Designing a helical minibinder against an Advenella esterase

Our target is an esterase from Advenella, or possibly one domain of it. The site we are looking at is a face of beta strands with a few loop residues at its margins, and the binder is a 65-residue miniprotein that lays two helices against it.

Here is the target: MTDQTLPEHYRPLNRFSSFSDLTGPFYEKVVDGRHIGIGIRVEESHLNKVGVAHGGLIMTVADNAFGDAILNANEEPVSFVTMSLTCEFMSAVHAGDWLEATVDIQRKGKRVVFANCDLRVGDKKVAFATALFSMINTTKA

And here is the starting binder: SRELIYEIIRVANKIAQILIALADIIENGDDDDDEEEERELREYLREVVEEFRELLEEFFEEINQ

Predicted complex (target, then binder):
């Protein structure tokens, strides 16, 4: 059992993905039943060669946040894949930082979804991402 | 301002992504729903390009002061 204290309103994210297990653990922030965003404690395993959070890790956090936001925005299960994800890195993120991602779905069409993500450590915006997802019809109804 | 520049970047990224979506639907779309979404994406592109133009005007006003 870990003794690590989570920030208020965060709980473990219970979505299964082998990749998320390798890069996690991830947490979701829920207030009054509303999903607000995703968080992660940056650890030594997340750092690049110069000792700051790897850009790929930051992009993984954003991608997970987008996926969680899209799932929570739909009443029925949906499947989707990333078509484009662009991330601008504004400030370094360090081991021990609590990295939070908040998604704003800009447009939700039948075929595609556009969304933005702000990434913060405390009040500091450390990155932002913009993404396009393709909705996949995986049901055989 | 730095904030204005990042807003311009965000809108530029959205333009690129609308074009990616349009390219996909032009190549792979095949029904009436796809035709309607293409029309909606073309209109969205016009809206976002206008936003981009307005932000650039604001930026050029800022740096000419």
């Amino acid at each position: 059992m870990t003794d690590q204290t989570l920030p208020e309103h965060y709980r473990p994210l219970n979505r299964f993905s082998s990749f998320s297990d390798l890069t996690g653990p991830f947490y979701e922030k829920v207030v009054d039943g509303r999903h607000i965003g995703i968080g992660i404690r940056v650890e030594e395993s997340h750092l690049n060669k110069v000792g700051v959070a790897h850009g790929g890790l930051i992009m993984t956090v954003a991608d997970n946040a987008f996926g969680d936001a899209i799932l929570n925005a739909n009443e029925e299960p949906v499947s989707f894949v990333t078509m484009s994800l662009t991330c601008e890195f504004m400030s370094a993120v360090h081991a021990g930082d609590w990295l939070e991602a908040t998604v704003d779905i800009q447009r939700k069409g039948k075929r595609v979804v556009f969304a933005n993500c702000d990434l913060r450590v405390g009040d500091k915006k450390v990155a932002f991402a913009t993404a396009l997802f393709s909705m996949i019809n995986t049901t055989k109804a | 301002s730095r904030e204005l520049i990042y807003e311009i970047i965000r809108v530029a990224n959205k333009i690129a992504q609308i074009l990616i979506a349009l390219a996909d639907i032009i190549e792979n779309g095949d029904d009436d729903d796809d035709e309607e979404e293409e029309r909606e994406l073309r209109e969205y592109l016009r809206e976002v390009v206008e936003e981009f133009r307005e932000l650039l005007e604001e930026f050029f006003e800022e740096i000419n002061q």

Every structure and outcome you will see is computed rather than measured, with changes in binding read from how a structure prediction model rates each variant's interface.

The binder's first helix runs from the target's M90 and F128, past S84, F114 and L132, to M83 and R111. The second helix covers the target's R107, F114 and the loop around K110. Each candidate is built on the running best and compared with it. Substitutions always refer to the binder.

1. We begin with Q17N, in the middle of the first helix, and it is predicted to strengthen binding. Glutamine hydrogen-bonds to the target's S84 and the backbone of T130, while touching F114, A131 and L132. Asparagine, one carbon shorter, keeps just the S84 bond and the contacts with F114 and L132. Fewer contacts do better here, perhaps because the shorter amide fits more easily against the sheet. This becomes the running best.

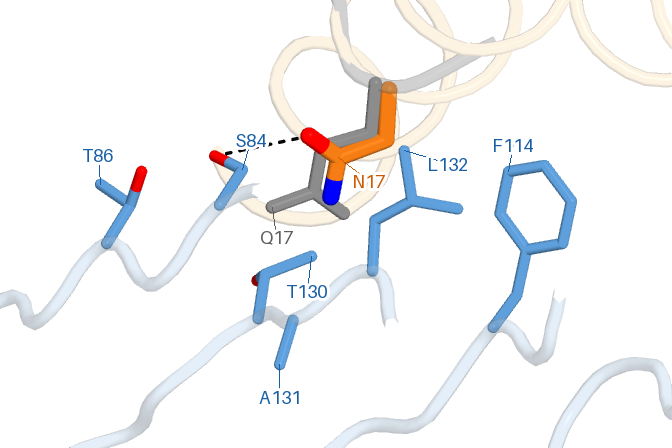
Q17N beside the target's S84, F114, T130 and L132, with the old side chain gray, the new one orange and target residues blue. The close-ups each come from a single predicted structure, whose polar contacts are dashed; only those that persist from model to model count as bonds in the text.

2. Next come Y6I and N17Q, both in the first helix, which together are predicted to weaken binding. Isoleucine touches the target's M90 and F128, just as tyrosine does, and glutamine recovers its wider reach to T130 and A131. Undoing the previous gain plausibly accounts for the decline, though Y6I may share in it. We keep neither.

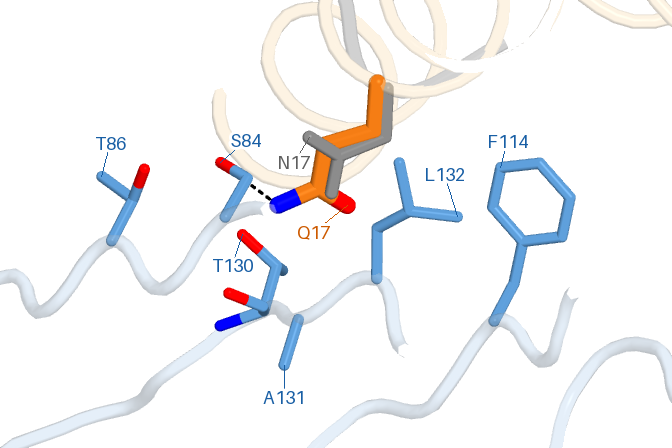
N17Q with the target's S84, F114, T130, A131 and L132.

3. With R10H and A21M, again in the first helix, predicted binding weakens sharply. In the running best, R10 forms a salt bridge with the target's D118, and A21 nestles against V112 and L132. The model cannot place this candidate reliably, so we have no new contacts to read. Lost charge and added bulk are both suspects, and both substitutions are dropped.

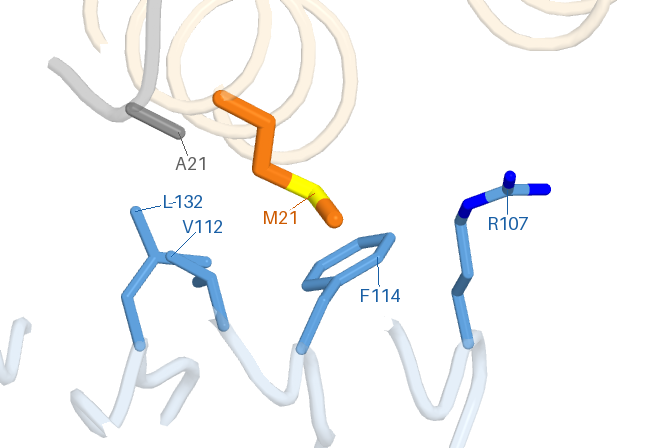
A21M among the target's R107, V112, F114 and L132.

4. Pairing R10K with N17Q leaves predicted binding essentially unchanged. Lysine preserves the salt bridge to the target's D118 and the contact with F128, and still sits near the like charge of K125. Glutamine spreads toward T130 again, this time without a hydrogen bond to S84. Since glutamine was the poorer choice on its own, lysine may be making up the difference. The running best stays.

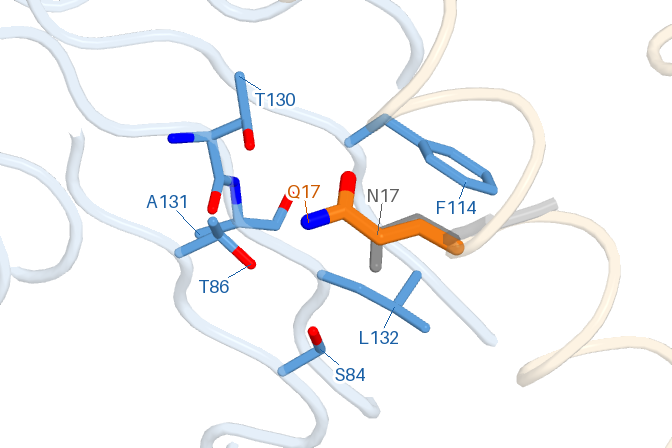
N17Q shown against the target's S84, F114, T130 and L132.

5. Y6T in the first helix and Y44W in the second are predicted to strengthen binding. Threonine gives up tyrosine's contacts with the target's M90 and F128, and the binder's I9 also loses touch, while R10 gains a salt bridge to E88. Tryptophan takes over tyrosine's place against R107 and F114, where a broader ring should suit both an arginine and an aromatic neighbor. We cannot divide the credit, and both go forward.

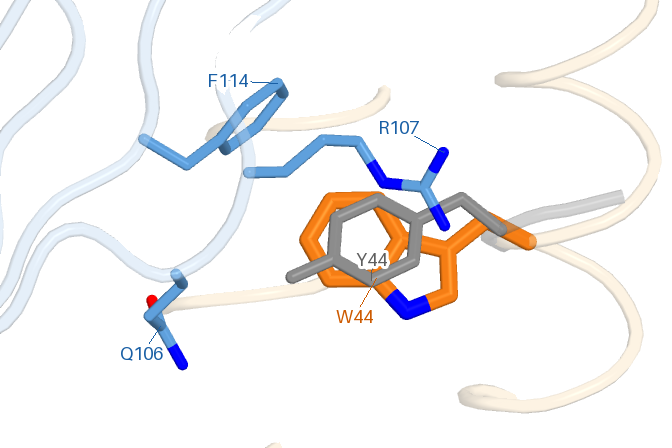
Y44W next to the target's Q106, R107 and F114.

6. Farther along the second helix, R53P and E54R are predicted to weaken binding. Neither position holds a lasting contact with the target, before or after, so the interface offers no explanation. Proline may disturb the helix, or the rearranged charges may matter. We leave both behind.

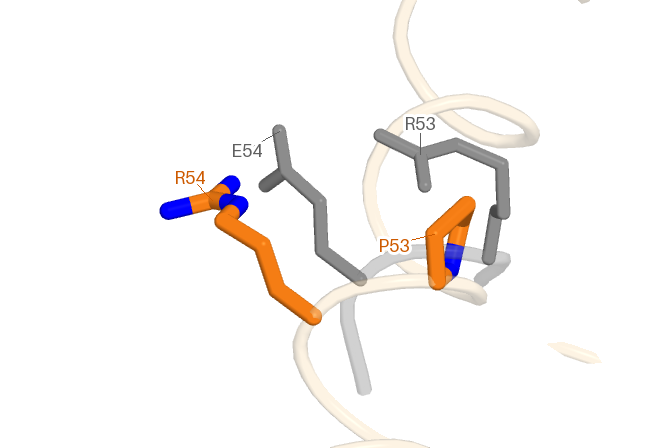
R53P and E54R, with no target residue close enough to be drawn.

7. Now take A21M with D33N, near the start of the second helix: binding is predicted to weaken greatly. Methionine leaves the target's L132 and reaches toward R107, while asparagine loses aspartate's salt bridge to K110. The binder's N17, I18 and D24 also let go of S84, F114 and M83, respectively. That pattern suggests a bulky residue at 21 pushes the helix out of place, although the lost charge could contribute. Neither is kept.

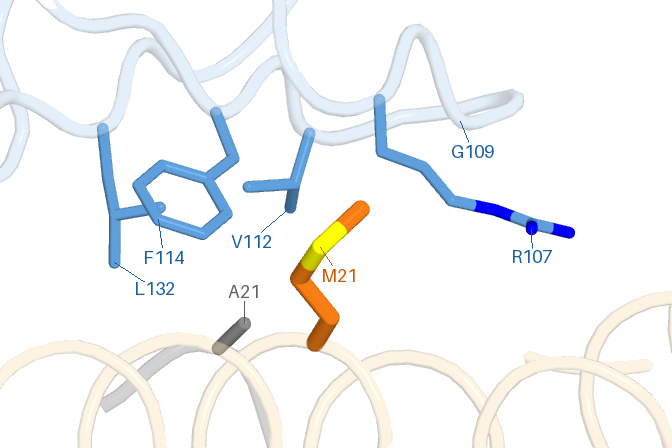
A21M near the target's R107, G109, V112, F114 and L132.

8. R10L and W44Q, one in each helix, weaken predicted binding. Leucine touches the target's N116 and F128 but cannot replace arginine's salt bridge to E88. Glutamine still meets F114 but no longer R107, and the binder's N17 loses its bond to S84. With a charge and a large ring removed together, either could be responsible. The running best is unchanged.

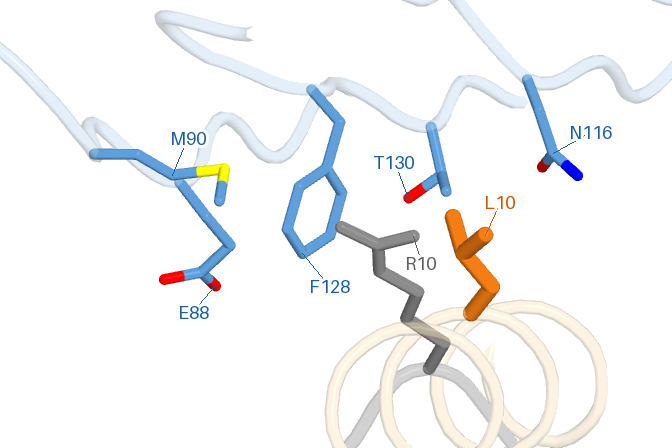
R10L with the target's E88, N116, F128 and T130.

9. This candidate combines K14F and I20K in the first helix with E37V in the second, and it is predicted to weaken binding a great deal. Phenylalanine lies against the target's Q106 and F114, where lysine only grazed Q106. Position 20 trades a hydrophobic contact with L132 for a hydrogen bond to S84. Valine loses all of E37's hydrogen bonds to the backbone of K110, R111 and V112. Releasing that loop seems the likeliest cost, but it is not isolated. All three are discarded.

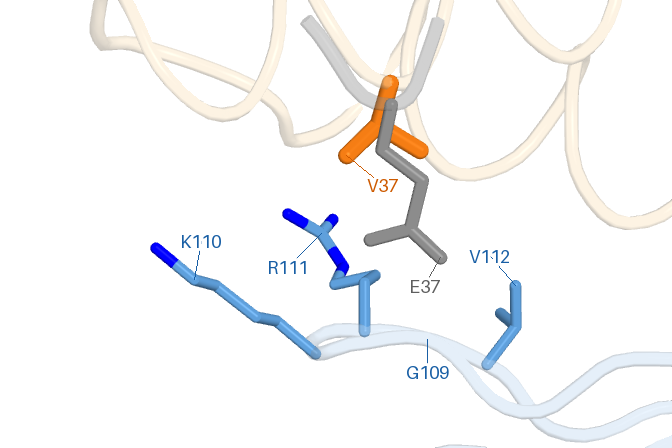
E37V beside the target's G109, K110, R111 and V112.

10. For N17S and I25Y, both in the first helix, the prediction is much weaker binding. Serine still touches the target's F114 but loses the S84 hydrogen bond and the L132 contact, presumably because it is too short. Tyrosine rests against R111, as isoleucine did. The visible loss is at 17, though tyrosine's bulk may also hurt, and we retain neither.

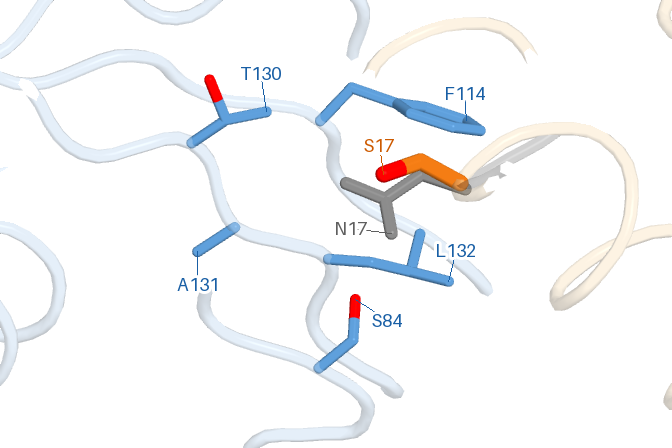
N17S with the target's S84, F114, T130 and L132.

11. R10Y in the first helix and L41Q in the second are predicted to weaken binding severely. They replace an arginine paired with the target's E88 and a leucine lying against F114. No dependable bound arrangement emerges, so we can only infer that removing a charge, making a hydrophobic contact polar, or both, is costly. We stay with the running best.

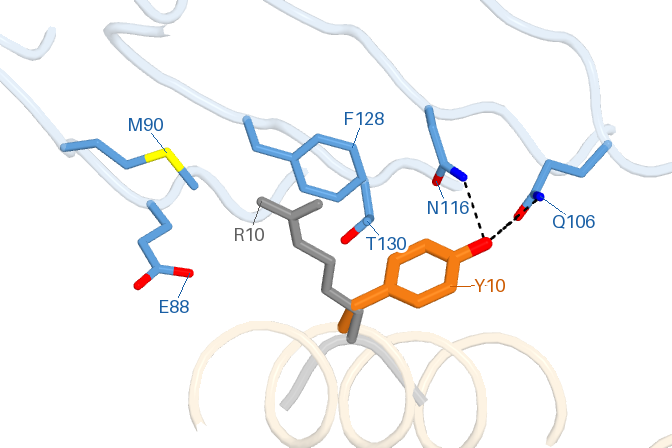
R10Y near the target's E88, M90, N116 and F128.

12. N17S returns, now with E40Q in the second helix, and predicted binding is far weaker. Position 40 merely brushes the target's R107 as either residue, while serine again misses S84 and L132. Two large declines with different partners point toward serine as the common cause. Shorter is evidently not always better at 17, and neither substitution stays.

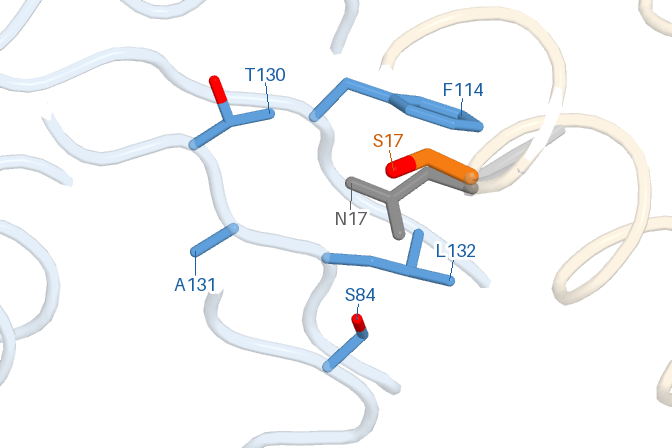
N17S facing the target's S84, F114, A131 and L132.

13. D24K, alone and late in the first helix, is predicted to weaken binding. Aspartate touches the target's M83 and forms a salt bridge with R111. Lysine keeps the M83 contact but loses the bridge, bringing a positive charge near an arginine. That mismatch is the natural reading, and we keep aspartate.

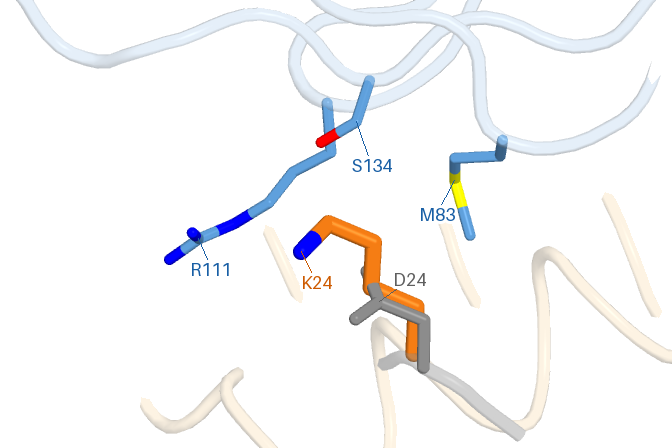
D24K with the target's M83, R111 and S134.

14. At the same position, D24W also weakens predicted binding. Tryptophan lies against both M83 and R111 of the target but offers no negative charge. Since a neutral residue does poorly too, repulsion alone is unlikely to explain the lysine result; the salt bridge itself seems valuable. Aspartate remains.

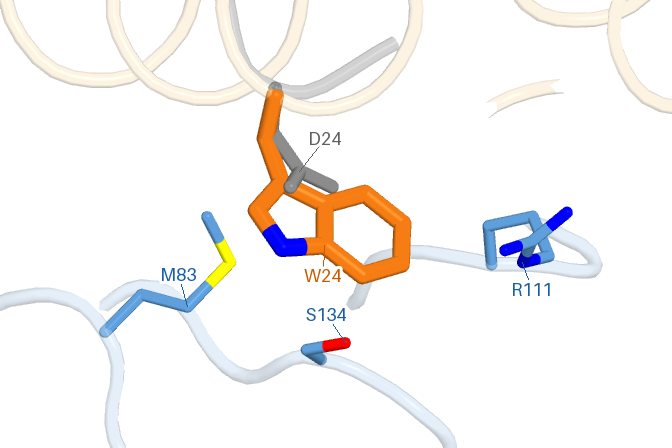
D24W against the target's M83, R111 and S134.

15. Taken together, I20H, D24E and D33A are predicted to weaken binding. Histidine keeps the target's L132 and adds M83. Glutamate preserves the charge at 24 yet makes no salt bridge with R111, and alanine touches K110 without pairing with it. Both lost bridges could matter, and the glutamate suggests that geometry counts along with charge. None is carried forward.

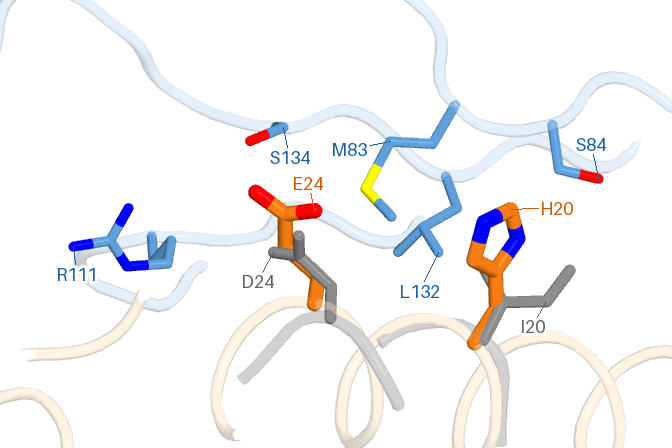
I20H and D24E near the target's M83, S84, R111 and L132.

16. R10K, this time with R46P in the second helix, is predicted to strengthen binding. Lysine pairs with the target's D118, whereas arginine was pairing with E88. The binder's R2 now reaches M90, and T6 and I9 settle against F128. Position 46 stays clear of the target either way. A benefit from lysine fits candidate 4, but we cannot exclude an effect of proline on the helix. Both enter the running best.

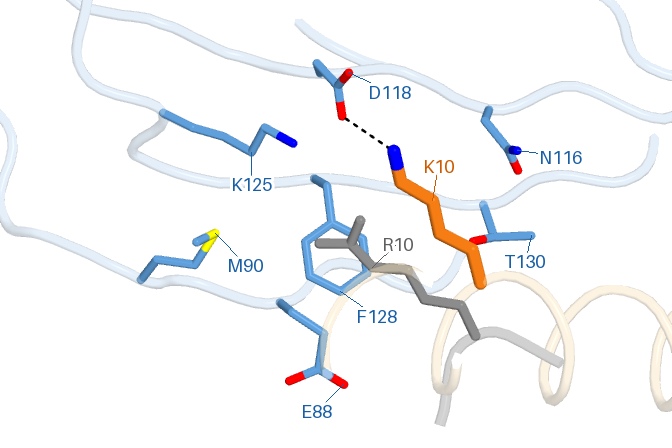
R10K among the target's E88, D118, K125 and F128.

17. Putting T6K together with D33Y and L41Y is predicted to weaken binding substantially. Lysine at 6 loses threonine's contact with the target's F128, and nearby the binder's R2, I9 and K10 lose their links to M90, F128 and D118. Tyrosine at 33 gives up the K110 salt bridge, while tyrosine at 41 adds R107 to the F114 contact. The interface seems to loosen at both ends, with no single culprit identified. We set all three aside.

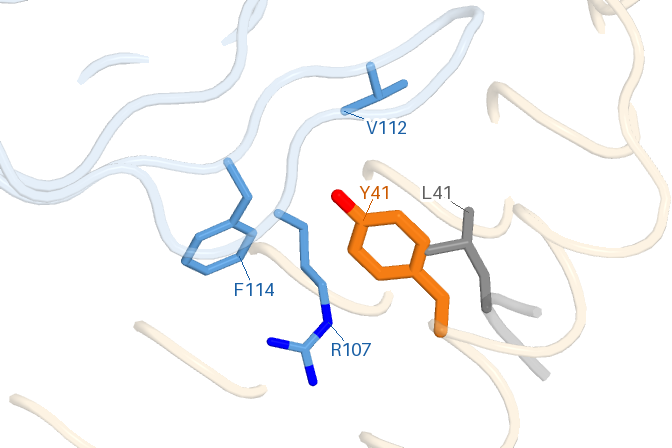
L41Y beside the target's R107, V112 and F114.

18. With R2M and I20L in the first helix and V48Q in the second, predicted binding strengthens. Methionine meets the target's M90, as arginine did, now with a nonpolar side chain. Leucine keeps L132 and also reaches M83, while position 48 remains out of contact. Better hydrophobic packing is a reasonable explanation, though no substitution is tested separately. All three are kept.

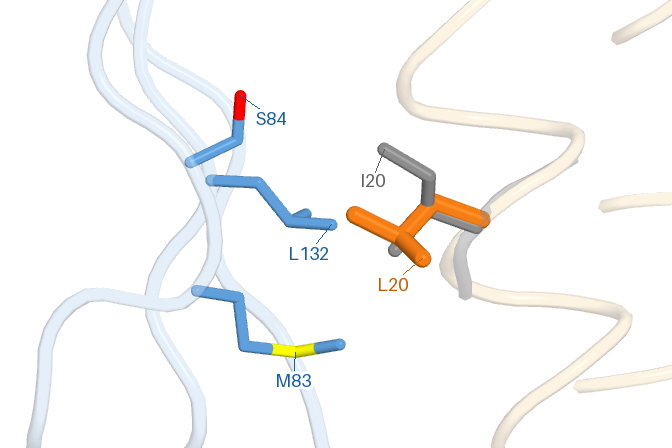
I20L with the target's M83, S84 and L132.

That candidate is the overall best. It carries R2M, Y6T, R10K, Q17N, I20L, Y44W, R46P and V48Q, has a confidently modelled interface, and is predicted to bind far more strongly than the starting design.

Its sequence is: SMELITEIIKVANKIANILLALADIIENGDDDDDEEEERELREWLPEQVEEFRELLEEFFEEINQ

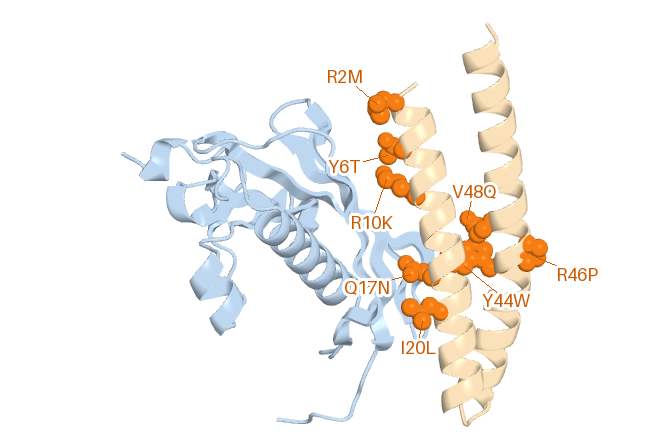
The whole final complex, with the target pale blue, the binder pale orange and side chains that differ from the start as orange spheres.

So what does this target want from a binder? Over the central sheet, the predictions favor a close fit: asparagine at binder position 17 to bond with the target's S84, a small alanine at 21 against V112 and L132, and leucine at 20 across M83 and L132. The binder's I18, L41 and W44 cover the target's F114, with the tryptophan also lying along R107.

At the edges, the predictions favor complementary charges. Binder position 10 does best with a positive residue, probably lysine, near the target's D118 and E88. The basic stretch from R107 to R111 is met by the binder's D24, D33, D34, E37 and E40, with E37 also holding the loop backbone.

The predictions argue against serine at 17, bulk at 21, an uncharged residue at 10, and removing the acids at 24, 33 or 37. Only the preferences for asparagine over glutamine at 17 and aspartate over lysine or tryptophan at 24 rest on single substitutions; the others are inferred from combinations. Throughout, they favor well-placed contacts over simply having more of them.